# Designing a minibinder against a Cyclobacterium putative endonuclease

Greasy side chains on strands and helices lay among charged and polar groups at this site on a putative endonuclease from Cyclobacterium. The chemical problem was to shield the former from water without stranding the latter. All structures and binding outcomes here were computed from modelled interfaces rather than measured.

Target, possibly one domain of the protein: MFTVYVLYSEKFNKIYIGFTSDLEKRLISHNELGKKGWTIKFRPWNVIHTEKFESKKEAMDREKYLKTGILLHKLF

Starting binder: MNIEVHSEENDQYVMIPPNGSSEEVREAIRLIDEFIEEQRRKGNEDAVIGLRIIKALLQILLALAEERERRQQ

Each round altered the working design, meaning the best binder so far.

## Round 1: R52->G

The starting binder could not be placed reliably on the target, so its R52, in helix 2, had no assignable contacts. The model said R52->G weakened the interface, and it was dropped. Placement remained uncertain, but flexible glycine may have destabilized the helix.

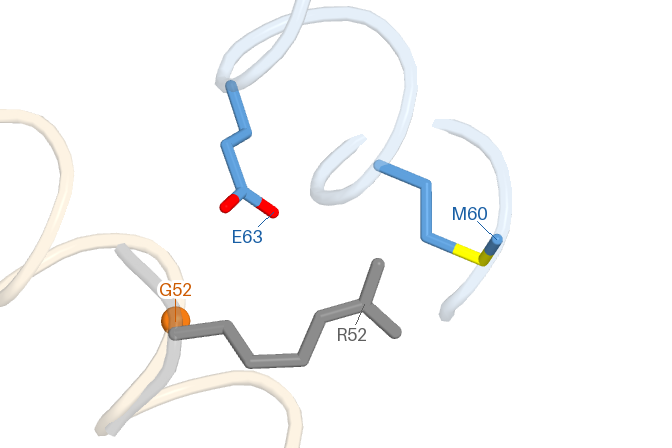
R52->G with target M60 and E63, the old side chain in gray, the new in orange and the target's residues in blue. Here and below, any dashes link polar atoms that lie close in one sampled model; the text goes by what most predictions agree on, which may be fewer bonds.

## Round 2: V14->I

Binder V14, in strand 2, likewise had no known partners. The predicted affinity of V14->I came out even with the working design's. An extra methyl group did not settle the docking, and valine stayed.

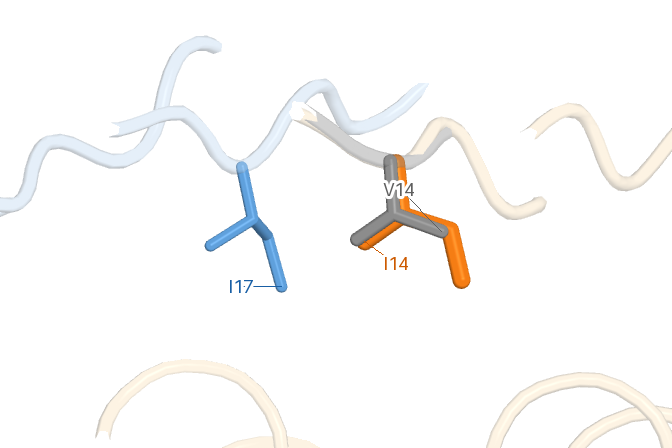
V14->I with target I17.

## Round 3: E23->K

E23->K reversed a charge in the binder's helix 1, again without established contacts. Predicted affinity probably stayed level. No dependable binding mode emerged, and glutamate was retained.

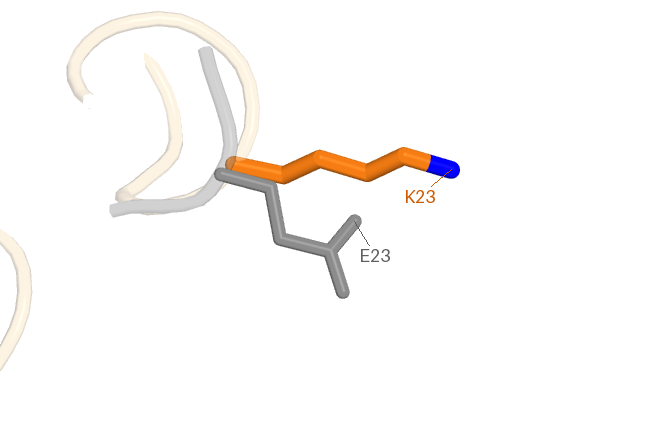
E23->K, with no target residue near enough to draw.

## Round 4: I60->Y

I60->Y put an aromatic ring on helix 2 of the still unplaced binder. Modelled binding held steady. The complex remained too uncertain to interpret, and the substitution was set aside.

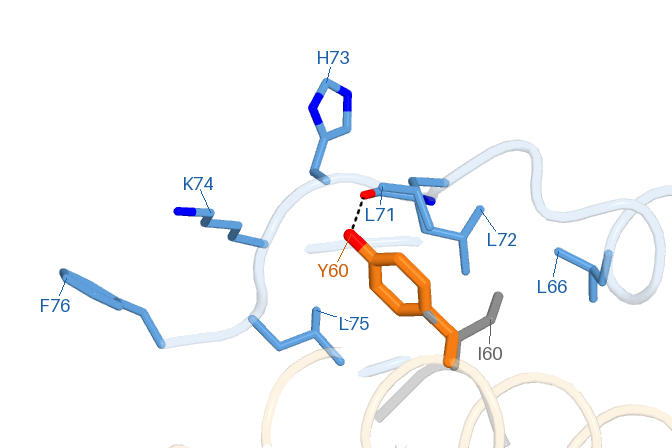
I60->Y with target L66, L71, L72 and F76.

## Round 5: D11->V

D11->V removed a charge with no known partner from binder strand 2. In a word, the prediction was neutral. The binder's position was still unresolved, and aspartate stayed.

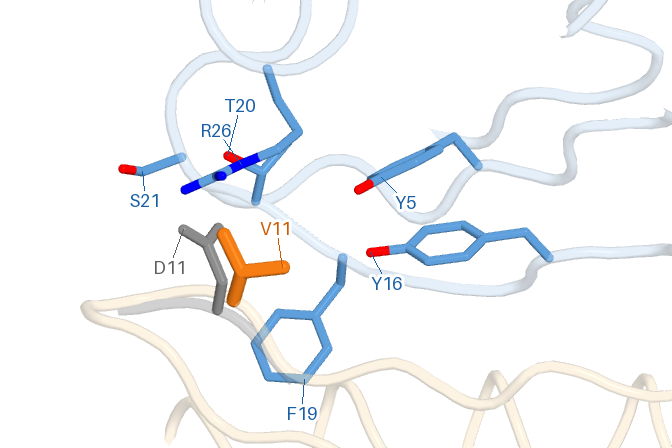
D11->V with target F19, T20, S21 and R26.

## Round 6: L61->M

L61->M replaced a helix 2 leucine whose contacts were undefined. The modelled complex appeared more stable than the working design's, and the substitution was kept. The binder now had a credible placement, with M61 against target F76. Methionine's longer, flexible chain may have fitted that ring more easily.

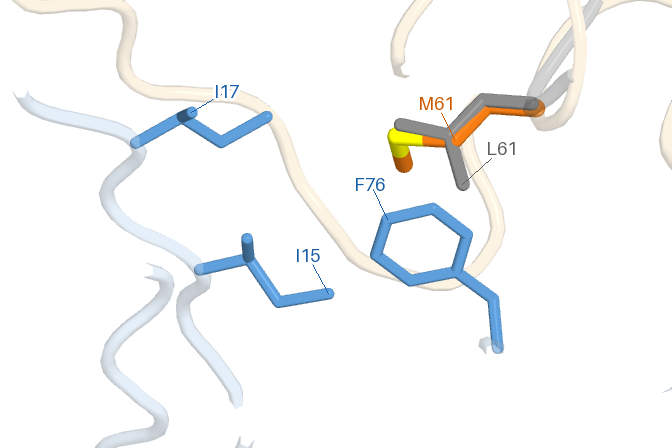
L61->M with target I15, I17 and F76.

## Round 7: I54->W

Binder I54, in helix 2, rested on target I17 and G18. The model said I54->W greatly weakened the interface, and it was rejected. Reliable docking was lost, probably because tryptophan was too bulky to lie so close to the target strand.

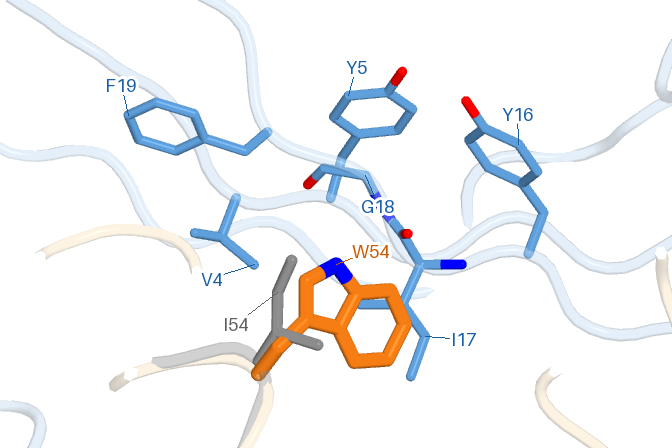
I54->W laid onto the earlier design's pose, with target I17, G18 and F19.

## Round 8: P18->A

Binder P18, in a loop, touched target Y8, N13 and I15. The predicted affinity of P18->A came out ahead, and it joined the working design.

Alanine kept those contacts and added a backbone hydrogen bond with target N13. Proline lacks an amide hydrogen and restricts the backbone, so its removal plausibly allowed this pairing. Binder L57 and L58 also gained contact with target I17, and binder M61 with target I15.

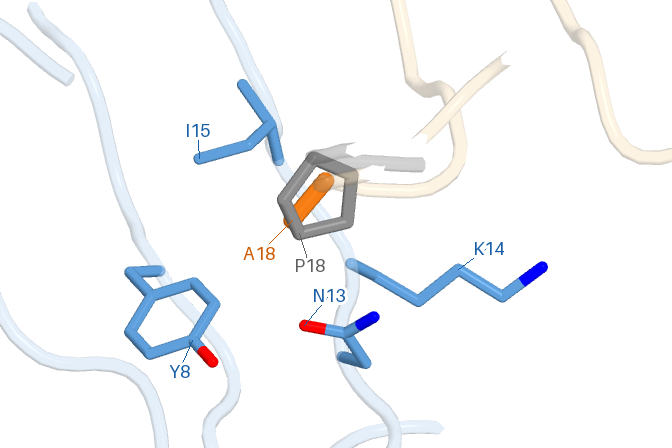
P18->A with target Y8, N13, K14 and I15.

## Round 9: Q12->G, Y13->W, M15->E, M61->L

In binder strand 2, Q12 lay against and backbone-paired with target F19, Y13 touched target Y16, and M15 nestled among target Y16, W38, F42 and W45. Binder M61 met target I15 and F76. With all four substituted, predicted affinity probably sank below the working design's, and the set was discarded.

G12 kept only the backbone bond, W13 still touched target Y16, and L61 retained only target F76. E15 formed a salt bridge with target K14 but kept just W38 of the aromatic cluster. A charge likely suited that cluster poorly, though undoing round 6 may also have hurt.

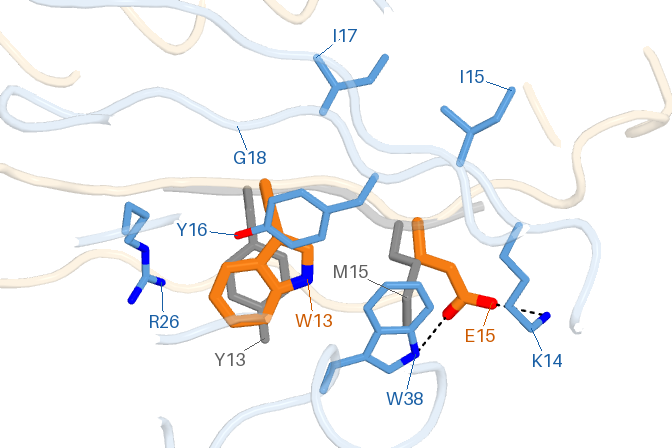
M15->E and Y13->W with target K14, Y16 and W38.

## Round 10: E4->Y, Y13->I, M15->Y, A47->V

Binder E4, in strand 1, touched and hydrogen-bonded to target W38. Binder Y13 met target Y16, M15 occupied the aromatic cluster, and A47, in helix 2, grazed target F19. Modelled binding deteriorated sharply, and none of the substitutions advanced. The variant had no trustworthy placement. Crowding at position 15 was possible, but no single cause could be isolated.

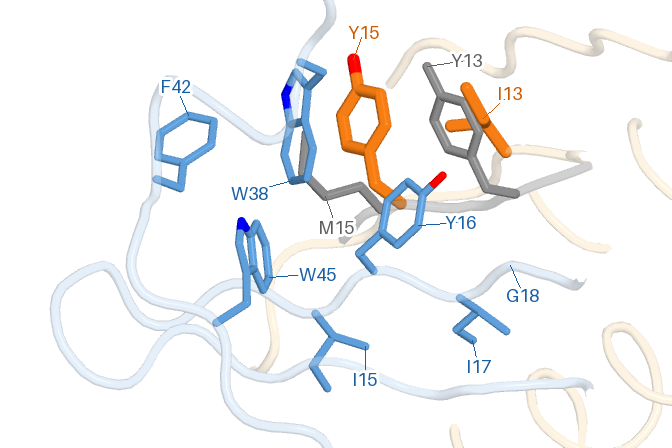
M15->Y and Y13->I with target Y16, W38, F42 and W45.

## Round 11: A18->W, L57->M

Binder A18 touched target Y8, N13 and I15, while L57, in helix 2, met target I17 and L66. The predicted verdict was worse, and both substitutions were dropped.

W18 kept alanine's contacts, including the backbone bond, and added target I48 and F76. M57 kept target I17 but traded L66 for V4, E51 and F76. The broader contacts did not explain the decline.

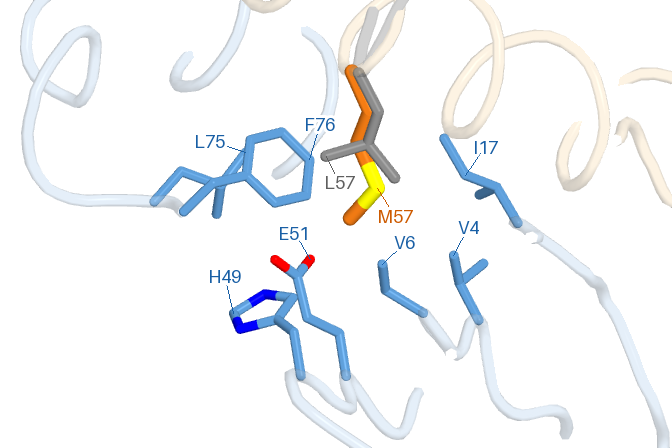
L57->M with target V4, I17, E51 and F76.

## Round 12: I49->F, I54->N

In binder helix 2, I49 leaned on target F2 and K56, and I54 on target I17. With both replaced, the modelled complex appeared far less stable, so the isoleucines stayed. The binder could no longer be docked with confidence. Polar asparagine probably suited target I17 poorly, although F49 may have contributed. With round 7, this suggested that position 54 needed both modest size and nonpolar character.

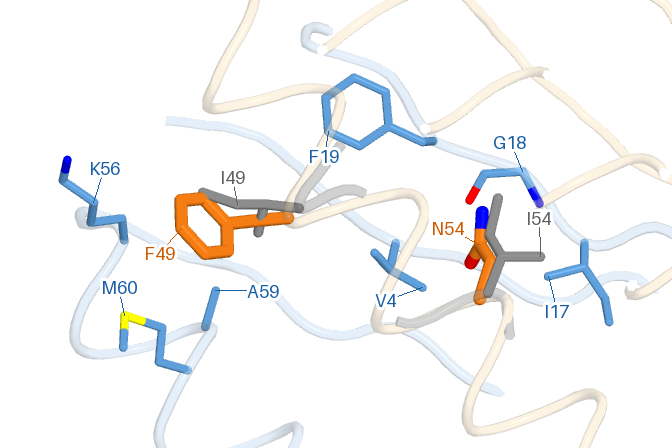
I49->F and I54->N with target I17, G18, K56 and A59.

## Round 13: Q12->G, I16->L

Binder Q12 and I16, in strand 2, touched and backbone-paired with target F19 and I15, respectively. The model said the two substitutions strengthened the interface, and both were kept.

L16 preserved isoleucine's contacts, while G12 kept only its backbone bond. Binder N10 gained a backbone hydrogen bond with target S21, and binder D11 touched and hydrogen-bonded to target T20. Longer strand pairing may have outweighed packing lost at binder I53, L58 and M61. Q12->G had also appeared in round 9's discarded set, and neither substitution was tested alone.

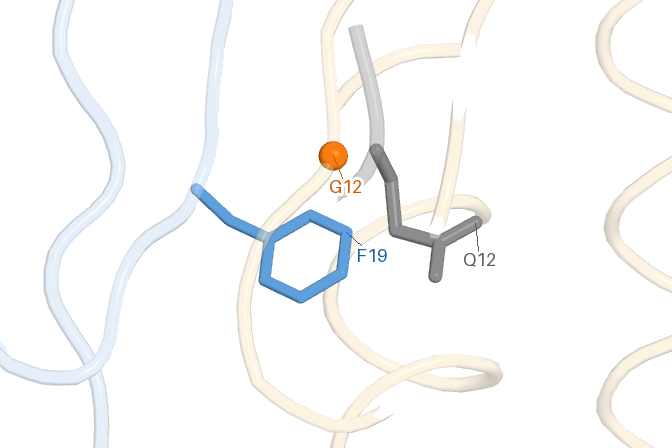
Q12->G with target F19.

## Round 14: N19->D, I49->M, L57->W, L64->M

Binder loop residue N19 hydrogen-bonded to target N13. Along helix 2, I49 touched target F2 and K56, L57 met target I17, L66 and F76, and L64 met target L72 and F76. The variant's predicted affinity came out ahead, making it the working design.

D19 kept the hydrogen bond, M49 spanned target F2, A59, M60 and E63, and M64 retained only target F76. W57 lay against target E51, L66 and L71 and hydrogen-bonded to E51. Binder I53 gained target R62 and E63, and binder I60 gained target L66, while binder E45 lost its salt bridge to target K56. Tryptophan's greasy ring and NH donor plausibly suited its mixed patch, but the credit belonged to the whole set.

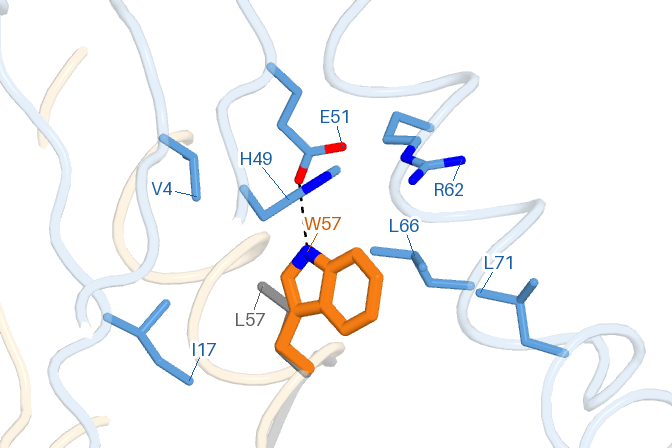
L57->W with target E51, L66 and L71.

## Round 15: E4->K

E4->K reversed the charge of the strand 1 residue that touched and hydrogen-bonded to target W38. Predicted affinity probably stayed level, and glutamate was retained. Lysine still touched W38 without the hydrogen bond, and binder M64 lost contact with target F76, suggesting that neither lost interaction was essential.

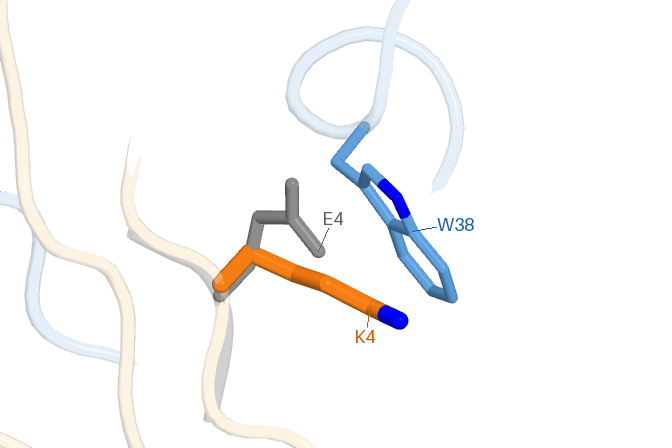
E4->K with target W38.

## Round 16: I53->G

Binder I53, in helix 2, sat among target V4, F53, A59, R62 and E63. With I53->G, modelled binding deteriorated greatly, and isoleucine stayed. Glycine only brushed target V4. It probably left a cavity and loosened the helix, which new contacts from binder W57 and L58 could not offset.

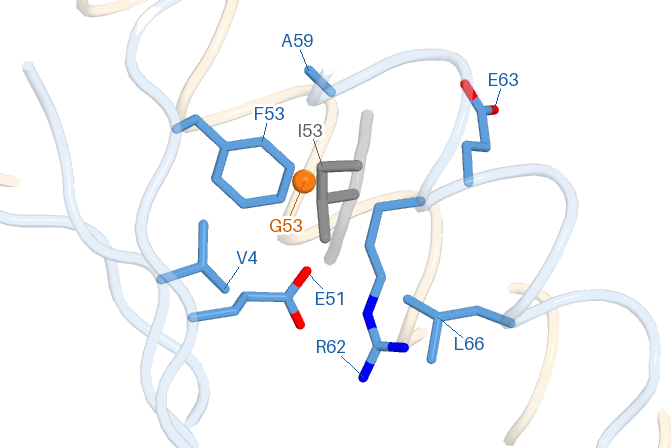
I53->G with target V4, F53, A59, R62 and E63.

## The final design and what the predictions favored

The best design came from round 14: MNIEVHSEENDGYVMLPADGSSEEVREAIRLIDEFIEEQRRKGNEDAVMGLRIIKAWLQIMLAMAEERERRQQ

It carried Q12->G, I16->L, P18->A, N19->D, I49->M, L57->W, L61->M and L64->M. Its predicted binding was far better than the starting binder's, with a confidently modelled interface.

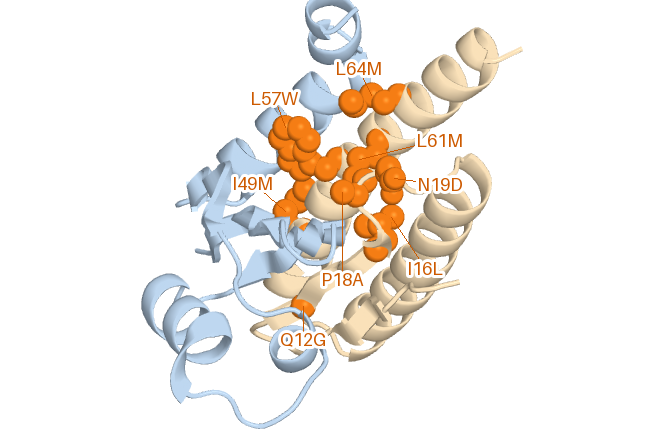
The final complex, target in pale blue and binder in pale orange, with side chains that differ from the start as orange spheres.

The predictions favored a binder strand paired along the target's strand, with backbone hydrogen bonds from binder positions 10, 12, 14, 16 and 18 to target S21, F19, I17, I15 and N13. Alanine was preferred to proline at 18, and flexible, nonpolar M15 fitted the target's aromatic cluster.

They also favored a largely hydrophobic face on binder helix 2, with isoleucine filling the pocket at 53, a medium aliphatic residue at 54 and methionine at 61. Support for M49 and for W57, a ring able to hydrogen-bond to target E51, came only from a combined change.

The clearest things to avoid were glycine at helix positions 52 and 53 and tryptophan at 54. Less certainly, the predictions disfavored a polar residue at 54 and a charged or aromatic one at 15.